# A minibinder for a GOLD domain

The target was a GOLD domain-containing protein from Rhabditomorpha, and the sequence used may represent just one domain of it. The binding site consisted of exposed β-strands and their adjoining loops.

Target sequence: MNKSIEGHSLTKTATAGKLVWSYTTSGDVDFEIVRRDAGKEMAIWPKITVTSLKLPEYGNKMVTPGEYILKFTNPTNTWFPAKVNCAAEVFNV

Starting minibinder, 66 residues: QRFRAYTFKGPAPKDDTDKINALIAEFSAEAIRRAEADGLNADHPPRFIEYDDDTDTLRATYLVPV

Computed backbone of the complex, before any changes:
């Protein structure tokens, strides 16, 4: 099974806070969030297969200082890359 | 704009992708059934996903316009 990356959204925070995101997609994507530290990635969110959304999907998670990547990848059973519009920000709480 | 919220939750380990996706599919189908029974438009409602690492619990809230 082959996998391709459809898009990423990179968010950094110097303080602990609430990572808040929203996105829409034109087709099926796998969504996951990783923390990246020194080139190593750790999953901080369950990987979810999302079907095309006309209206946005939302989420949030409390995070520690660091670098976070919202990954949208092609699910193993799809042919065409999806277009993703994503916004993400960390708010101090 | 006013919304009716349909909320569902269930247990799944964060790394159990198949169970996570099965729960989401179950929640989505039930949200659609309830919204249609209420006479509301269930076409791709905004969806809010939460995951609690302490309890390994997935929660989904569907916001259906009224």
């Amino acid at each position: 099974m082959n996998k391709s990356i459809e898009g990423h959204s990179l968010t950094k925070t110097a303080t602990a806070g609430k990572l808040v995101w929203s996105y829409t997609t034109s087709g099926d994507v796998d969504f996951e969030i990783v923390r990246r530290d020194a080139g190593k990635e750790m999953a901080i969110w369950p990987k979810i297969t999302v079907t095309s959304l006309k209206l946005p999907e939302y989420g949030n998670k409390m995070v520690t200082p660091g670098e976070y990547i919202l990954k949208f990848t092609n699910p193993t059973n799809t042919w065409f890359p999806a277009k993703v519009n994503c916004a993400a920000e960390v708010f101090n709480v | 704009q006013r919304f009716r919220a349909y909320t569902f939750k269930g247990p799944a380990p964060k790394d159990d992708t198949d169970k996570i996706n099965a729960l989401i599919a179950e929640f989505s189908a039930e949200a659609i059934r309830r919204a249609e029974a209420d006479g509301l438009n269930a076409d791709h409602p905004p969806r809010f996903i939460e995951y609690d690492d302490d309890t390994d619990t997935l929660r989904a809230t569907y916001l259906v316009p009224v």

All structures and effects on binding described here were a prediction model's presumably reasonable guesses, and none was measured.

In the starting design, R47 and I49 on the binder's second strand formed backbone hydrogen bonds with target Y58. The binder's first helix lay against target P46, I48 and T49, and the loop before that helix reached target W45 and P46. Each mutant was made from the best design so far and compared with it.

## The second strand, first helix and nearby loops

I49T, in the binder's second strand, ranked far worse. Besides pairing with target Y58, the isoleucine had rested against target W45 and E57, whereas the mutant could not be placed reliably. Threonine keeps the β-branched shape but is smaller and polar, so the loss of hydrophobic surface was a likely cause.

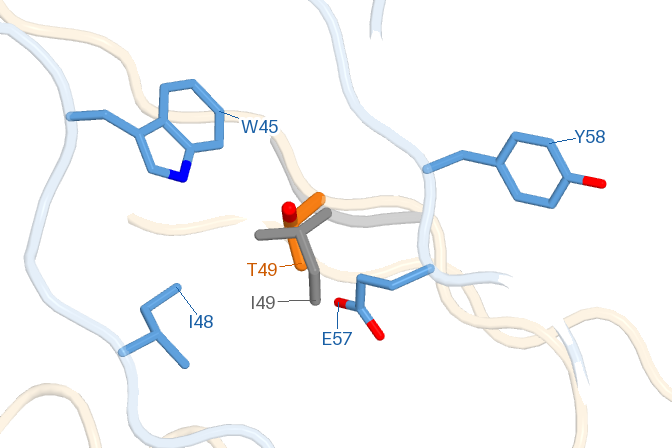
Binder mutation I49T, with the old side chain in gray, the new one in orange, and target W45, I48, E57 and Y58 in blue. The close-ups each come from a single predicted structure, whose polar contacts are dashed; the description keeps to bonds found in a majority of the models.

T17S, in the first helix, was also strongly disfavored. The threonine had only grazed target K47, yet removing its methyl group left the binding mode uncertain. So faint a contact did not explain so large an effect.

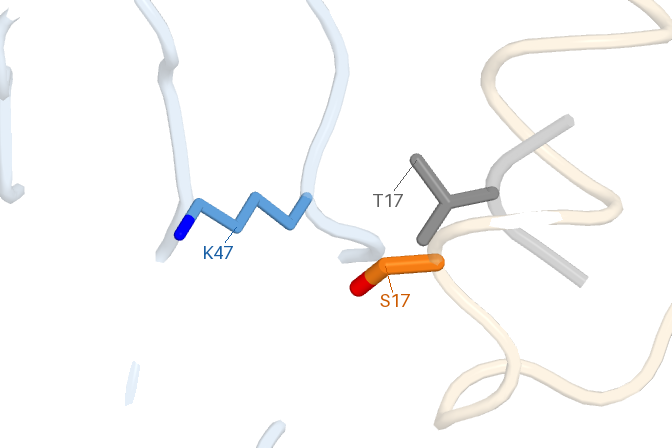
Binder mutation T17S beside target K47.

K14G, in the loop before that helix, ranked far worse. The lysine had lain against target W45 and P46, and with glycine no dependable complex emerged. Lysine's methylene groups can cover ring surfaces, so glycine probably removed that cover and may also have loosened the loop.

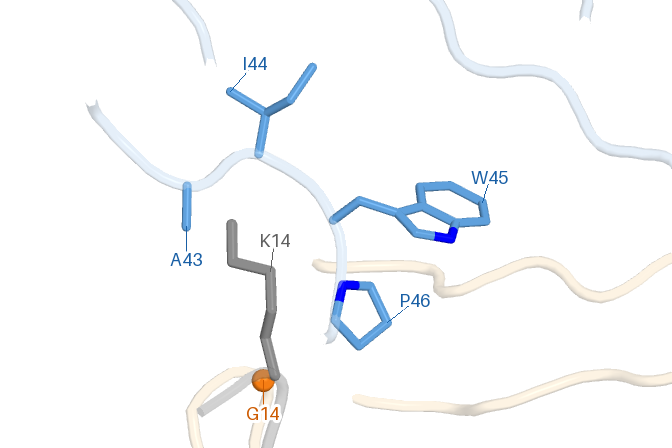
Binder mutation K14G, laid onto the earlier design's pose, with target A43, I44, W45 and P46.

P45A, in the loop leading into the second strand, ranked better and gave a new best design so far. Neither residue touched the target consistently. Elsewhere, binder I24 lost contact with target I48, and binder D43 lost its packing and salt bridge with target K54. These losses did not explain the gain, although removing proline may have let the backbone settle more comfortably.

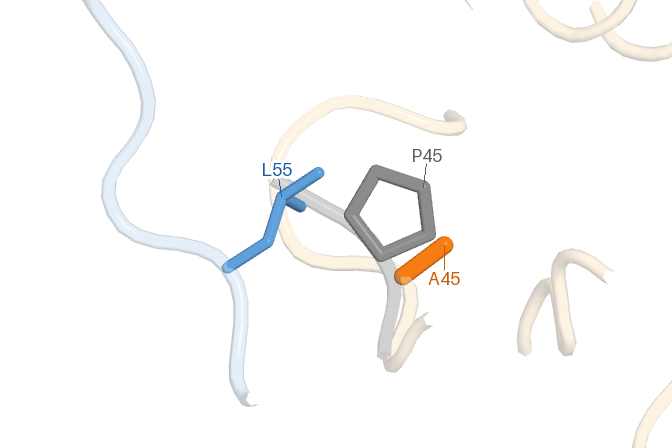
Binder mutation P45A near target L55.

## Side chains along the paired strand

The calculation strongly disfavored R47Q. The arginine had formed a salt bridge with target E57 and backbone hydrogen bonds with target P56 and Y58, while the mutant had no well-defined position on the target. Glutamine is shorter and neutral, which suggested that the charge pair helped hold the strand in place.

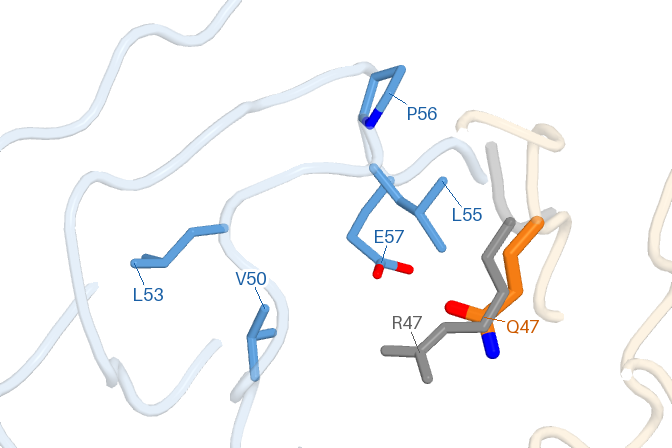
Binder mutation R47Q among target V50, L53, L55, P56 and E57.

Y51W, farther along the strand, ranked far worse. Tyrosine had nestled against target W45 and P46, but tryptophan gave no trustworthy arrangement of the two chains. Its larger ring system may not have fitted, or the tyrosine hydroxyl may have mattered.

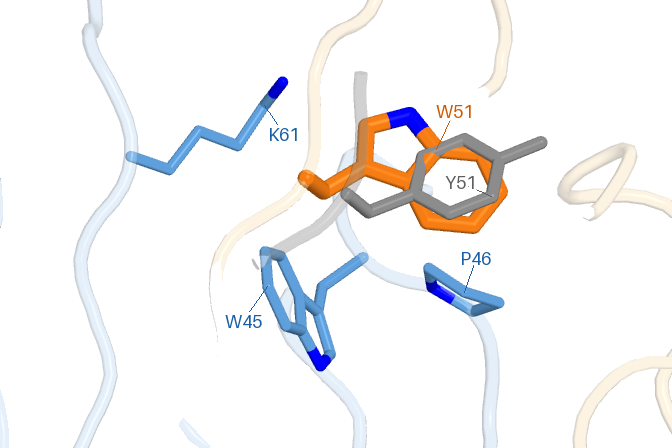
Binder mutation Y51W with target W45, P46 and K61.

F48L was favored and carried forward. Phenylalanine had covered target Y58, G59 and N60. Leucine kept the first two, and binder T17 now packed against target K47. A smaller hydrophobic side chain perhaps let the whole binder sit better, even though it covered less of the target strand.

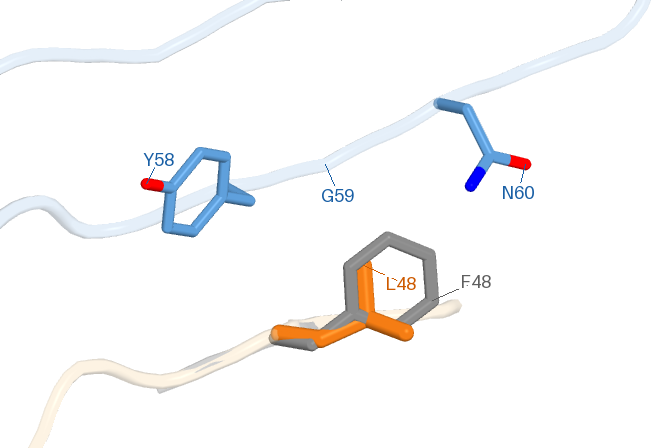
Binder mutation F48L opposite target Y58, G59 and N60.

## Around the target's W45 loop and neighboring strands

Q1P, K14M and I20V together ranked better, and all three were kept. Position 1, at the binder's tip, made no lasting target contact before or after. In the helix, V20 touched target P46 as isoleucine had, while binder N21 lost its packing against target T49 but kept its hydrogen bonds. M14 extended the loop's contact from target W45 and P46 to A43 and I44 as well. That broader hydrophobic contact was a plausible source of the gain, but no single mutation could be credited.

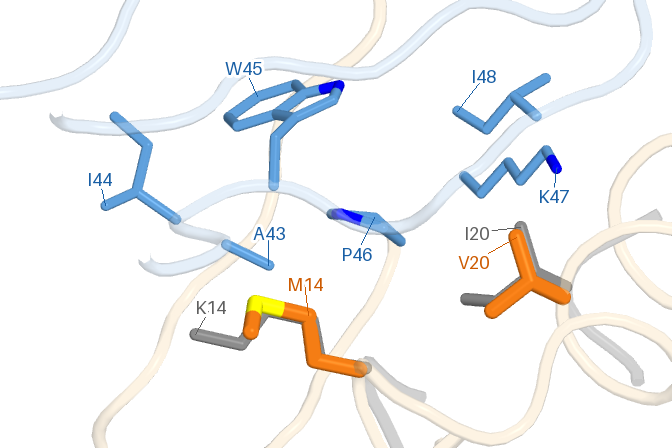
Binder mutations K14M and I20V along target residues A43 to I48.

M14L ranked far worse. Leucine still met target W45 and P46 but no longer reached A43 and I44. Taken with the lysine and glycine results, this suggested that the position suited a long, flexible side chain and that hydrophobicity alone was not enough.

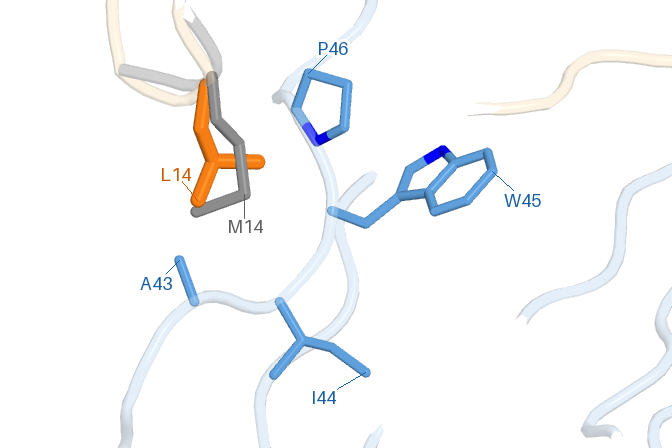
Binder mutation M14L with target A43, I44, W45 and P46.

The combination of N21D, R47M and L48F was strongly disfavored. Binder N21 had hydrogen-bonded to the backbone and side chain of target T49, binder R47 had paired with target E57 and Y58, and binder L48 had covered target Y58 and G59. The mutant could not be docked with any certainty. Aspartate lacks asparagine's side-chain donor, methionine lacks arginine's charge, and phenylalanine reversed an earlier favored change, so any of them could have contributed.

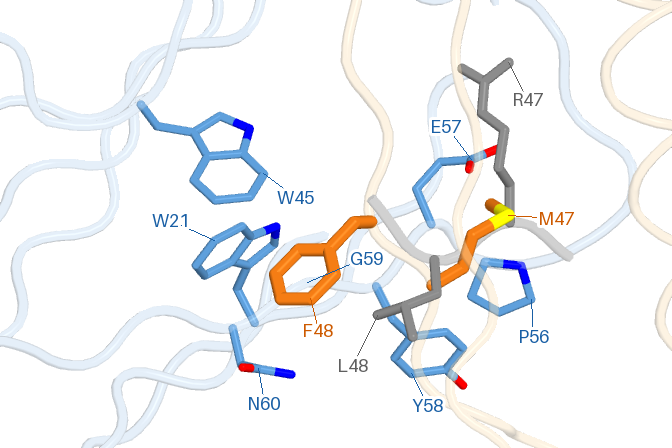
Binder mutations L48F and R47M with target W21, W45 and P56 to N60.

Y51V ranked far worse. Tyrosine's contact with target W45 and P46 gave way to a poorly determined complex. Valine favors strands but was probably too short to reach those rings. Since tryptophan had also been disfavored, the site appeared to prefer tyrosine's particular size and shape.

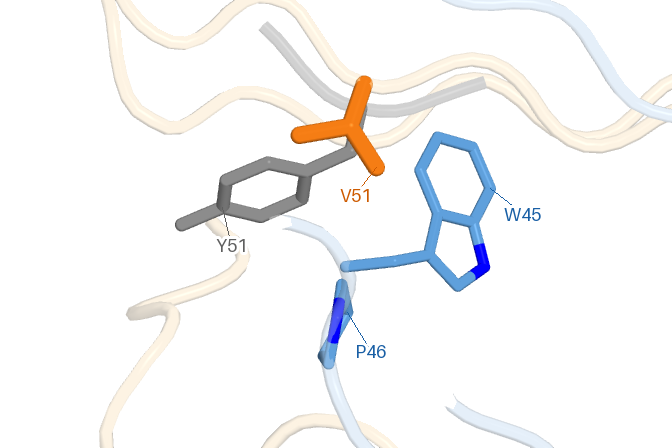
Binder mutation Y51V beside target W45 and P46.

## Across the binder's helix and strand

S28T, in the first helix, left the ranking about the same and was not kept. Neither side chain engaged the target steadily, which probably explained the tolerance. Binder T17 lost its packing against target K47 at no evident cost.

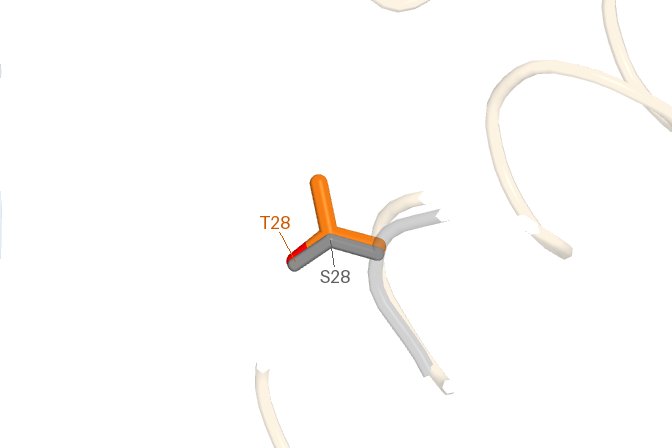
Binder mutation S28T, with no target residue close enough to be drawn.

L48A, in the second strand, ranked worse. Leucine had covered target Y58 and G59, whereas alanine only brushed Y58, and binder T17 again lost its packing against target K47. Of the three residues tried here, leucine seemed to offer enough hydrophobic surface without excess bulk.

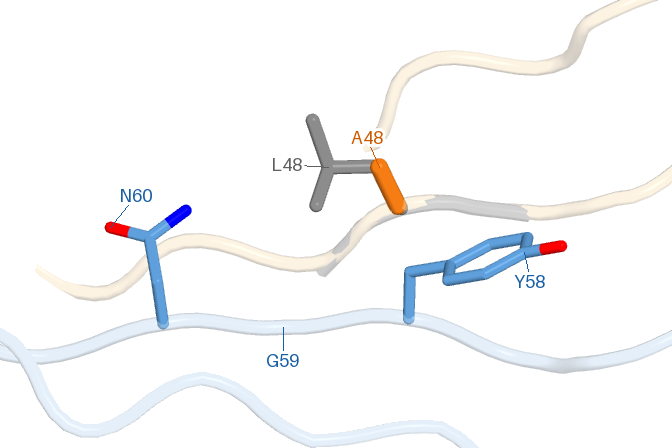
Binder mutation L48A opposite target Y58, G59 and N60.

On its own, R47M was strongly disfavored by the calculation. Methionine preserved the backbone hydrogen bond with target Y58 and lay against target E57, but the salt bridge was gone. Both polar and hydrophobic neutral replacements had now ranked far worse, pointing to the charge as the important feature. Binder N21 regained packing against target T49 without offsetting the loss.

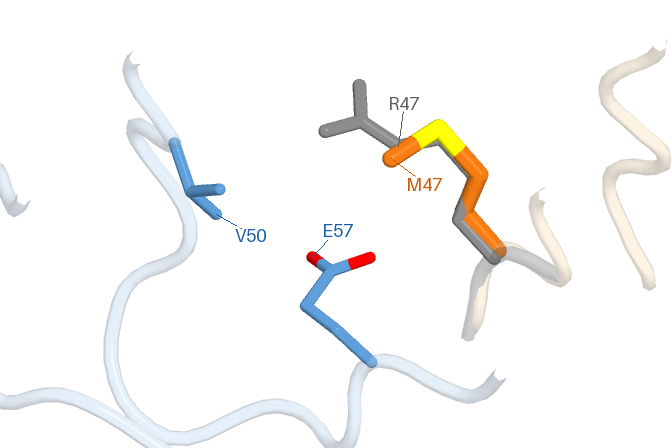
Binder mutation R47M with target V50 and E57.

I24F, in the first helix, ranked far worse. In the best design so far, I24 was back in contact with target I48. Phenylalanine touched the same residue, and binder N21 gained packing against target T49. The contacts did not explain the drop, though a rigid ring may have fitted poorly between helix and target.

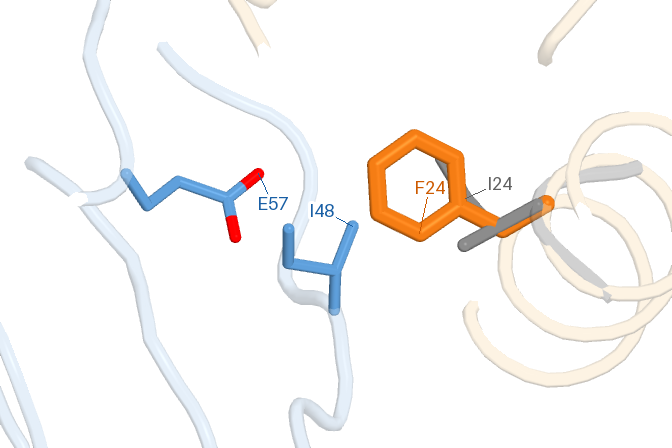
Binder mutation I24F with target I48 and E57.

R34L, later in the helix, was neither favored nor disfavored, and was not retained. Neither residue made a persistent target contact, so the charge here apparently mattered little. Binder L48 lost its contact with target G59.

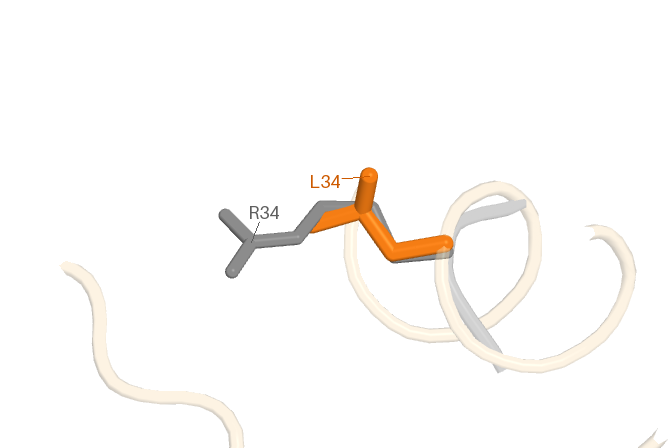
Binder mutation R34L, with no target residue near enough to show.

E50L, in the second strand, ranked about the same and was not adopted. Both side chains only skimmed target W45 and N60, probably too lightly for their chemistry to matter. Binder N21 gained packing against target T49, while binder I49 lost it against target W45.

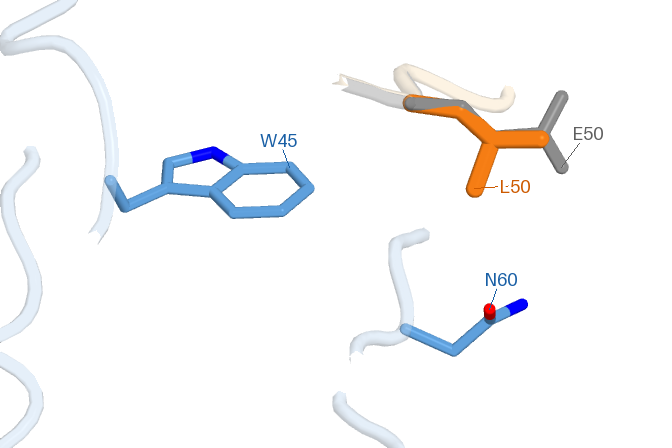
Binder mutation E50L near target W45 and N60.

## The interface as a whole

The best design overall carried Q1P, K14M, I20V, P45A and F48L. It ranked far better than the starting design, and its interface was predicted with confidence.

Final sequence: PRFRAYTFKGPAPMDDTDKVNALIAEFSAEAIRRAEADGLNADHAPRLIEYDDDTDTLRATYLVPV

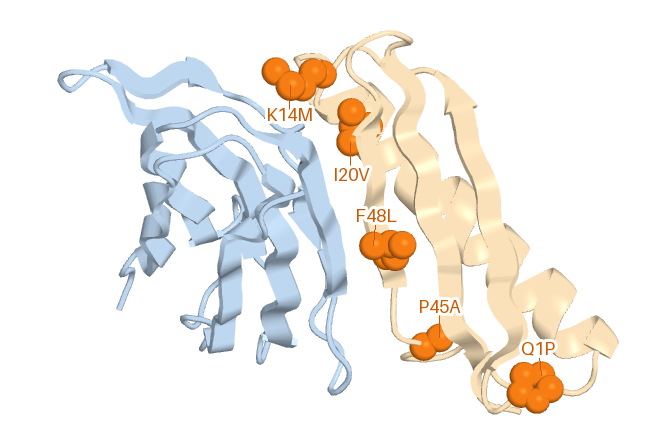
The final complex, with the target in pale blue, the binder in pale orange, and side chains that differ from the start as orange spheres.

The predictions favored a binder strand paired with the backbone of target Y58. Along it, they preferred arginine at 47 to meet target E57, a medium-sized hydrophobic leucine at 48 over target Y58 and G59, and isoleucine at 49 against target W45. Target W45 and P46 were best covered by tyrosine at binder position 51 and a long, flexible methionine at 14, which also reached target A43 and I44.

In the favored design, the binder's helix set T17, V20 and I24 against target K47, P46 and I48, respectively. Binder N21 hydrogen-bonded to target T49, and binder D53 formed a salt bridge with target K61, although positions 20, 21 and 53 were never tested alone. The substitutions tried at binder positions 28, 34 and 50 made little difference, and alanine was preferred to proline at 45.

The predictions argued against removing the binder's charge at 47, shortening the side chain at 14, trimming 17 to serine or 48 to alanine, making 49 smaller and polar, placing an aromatic ring at 24, or exchanging the tyrosine at 51 for a larger or smaller residue.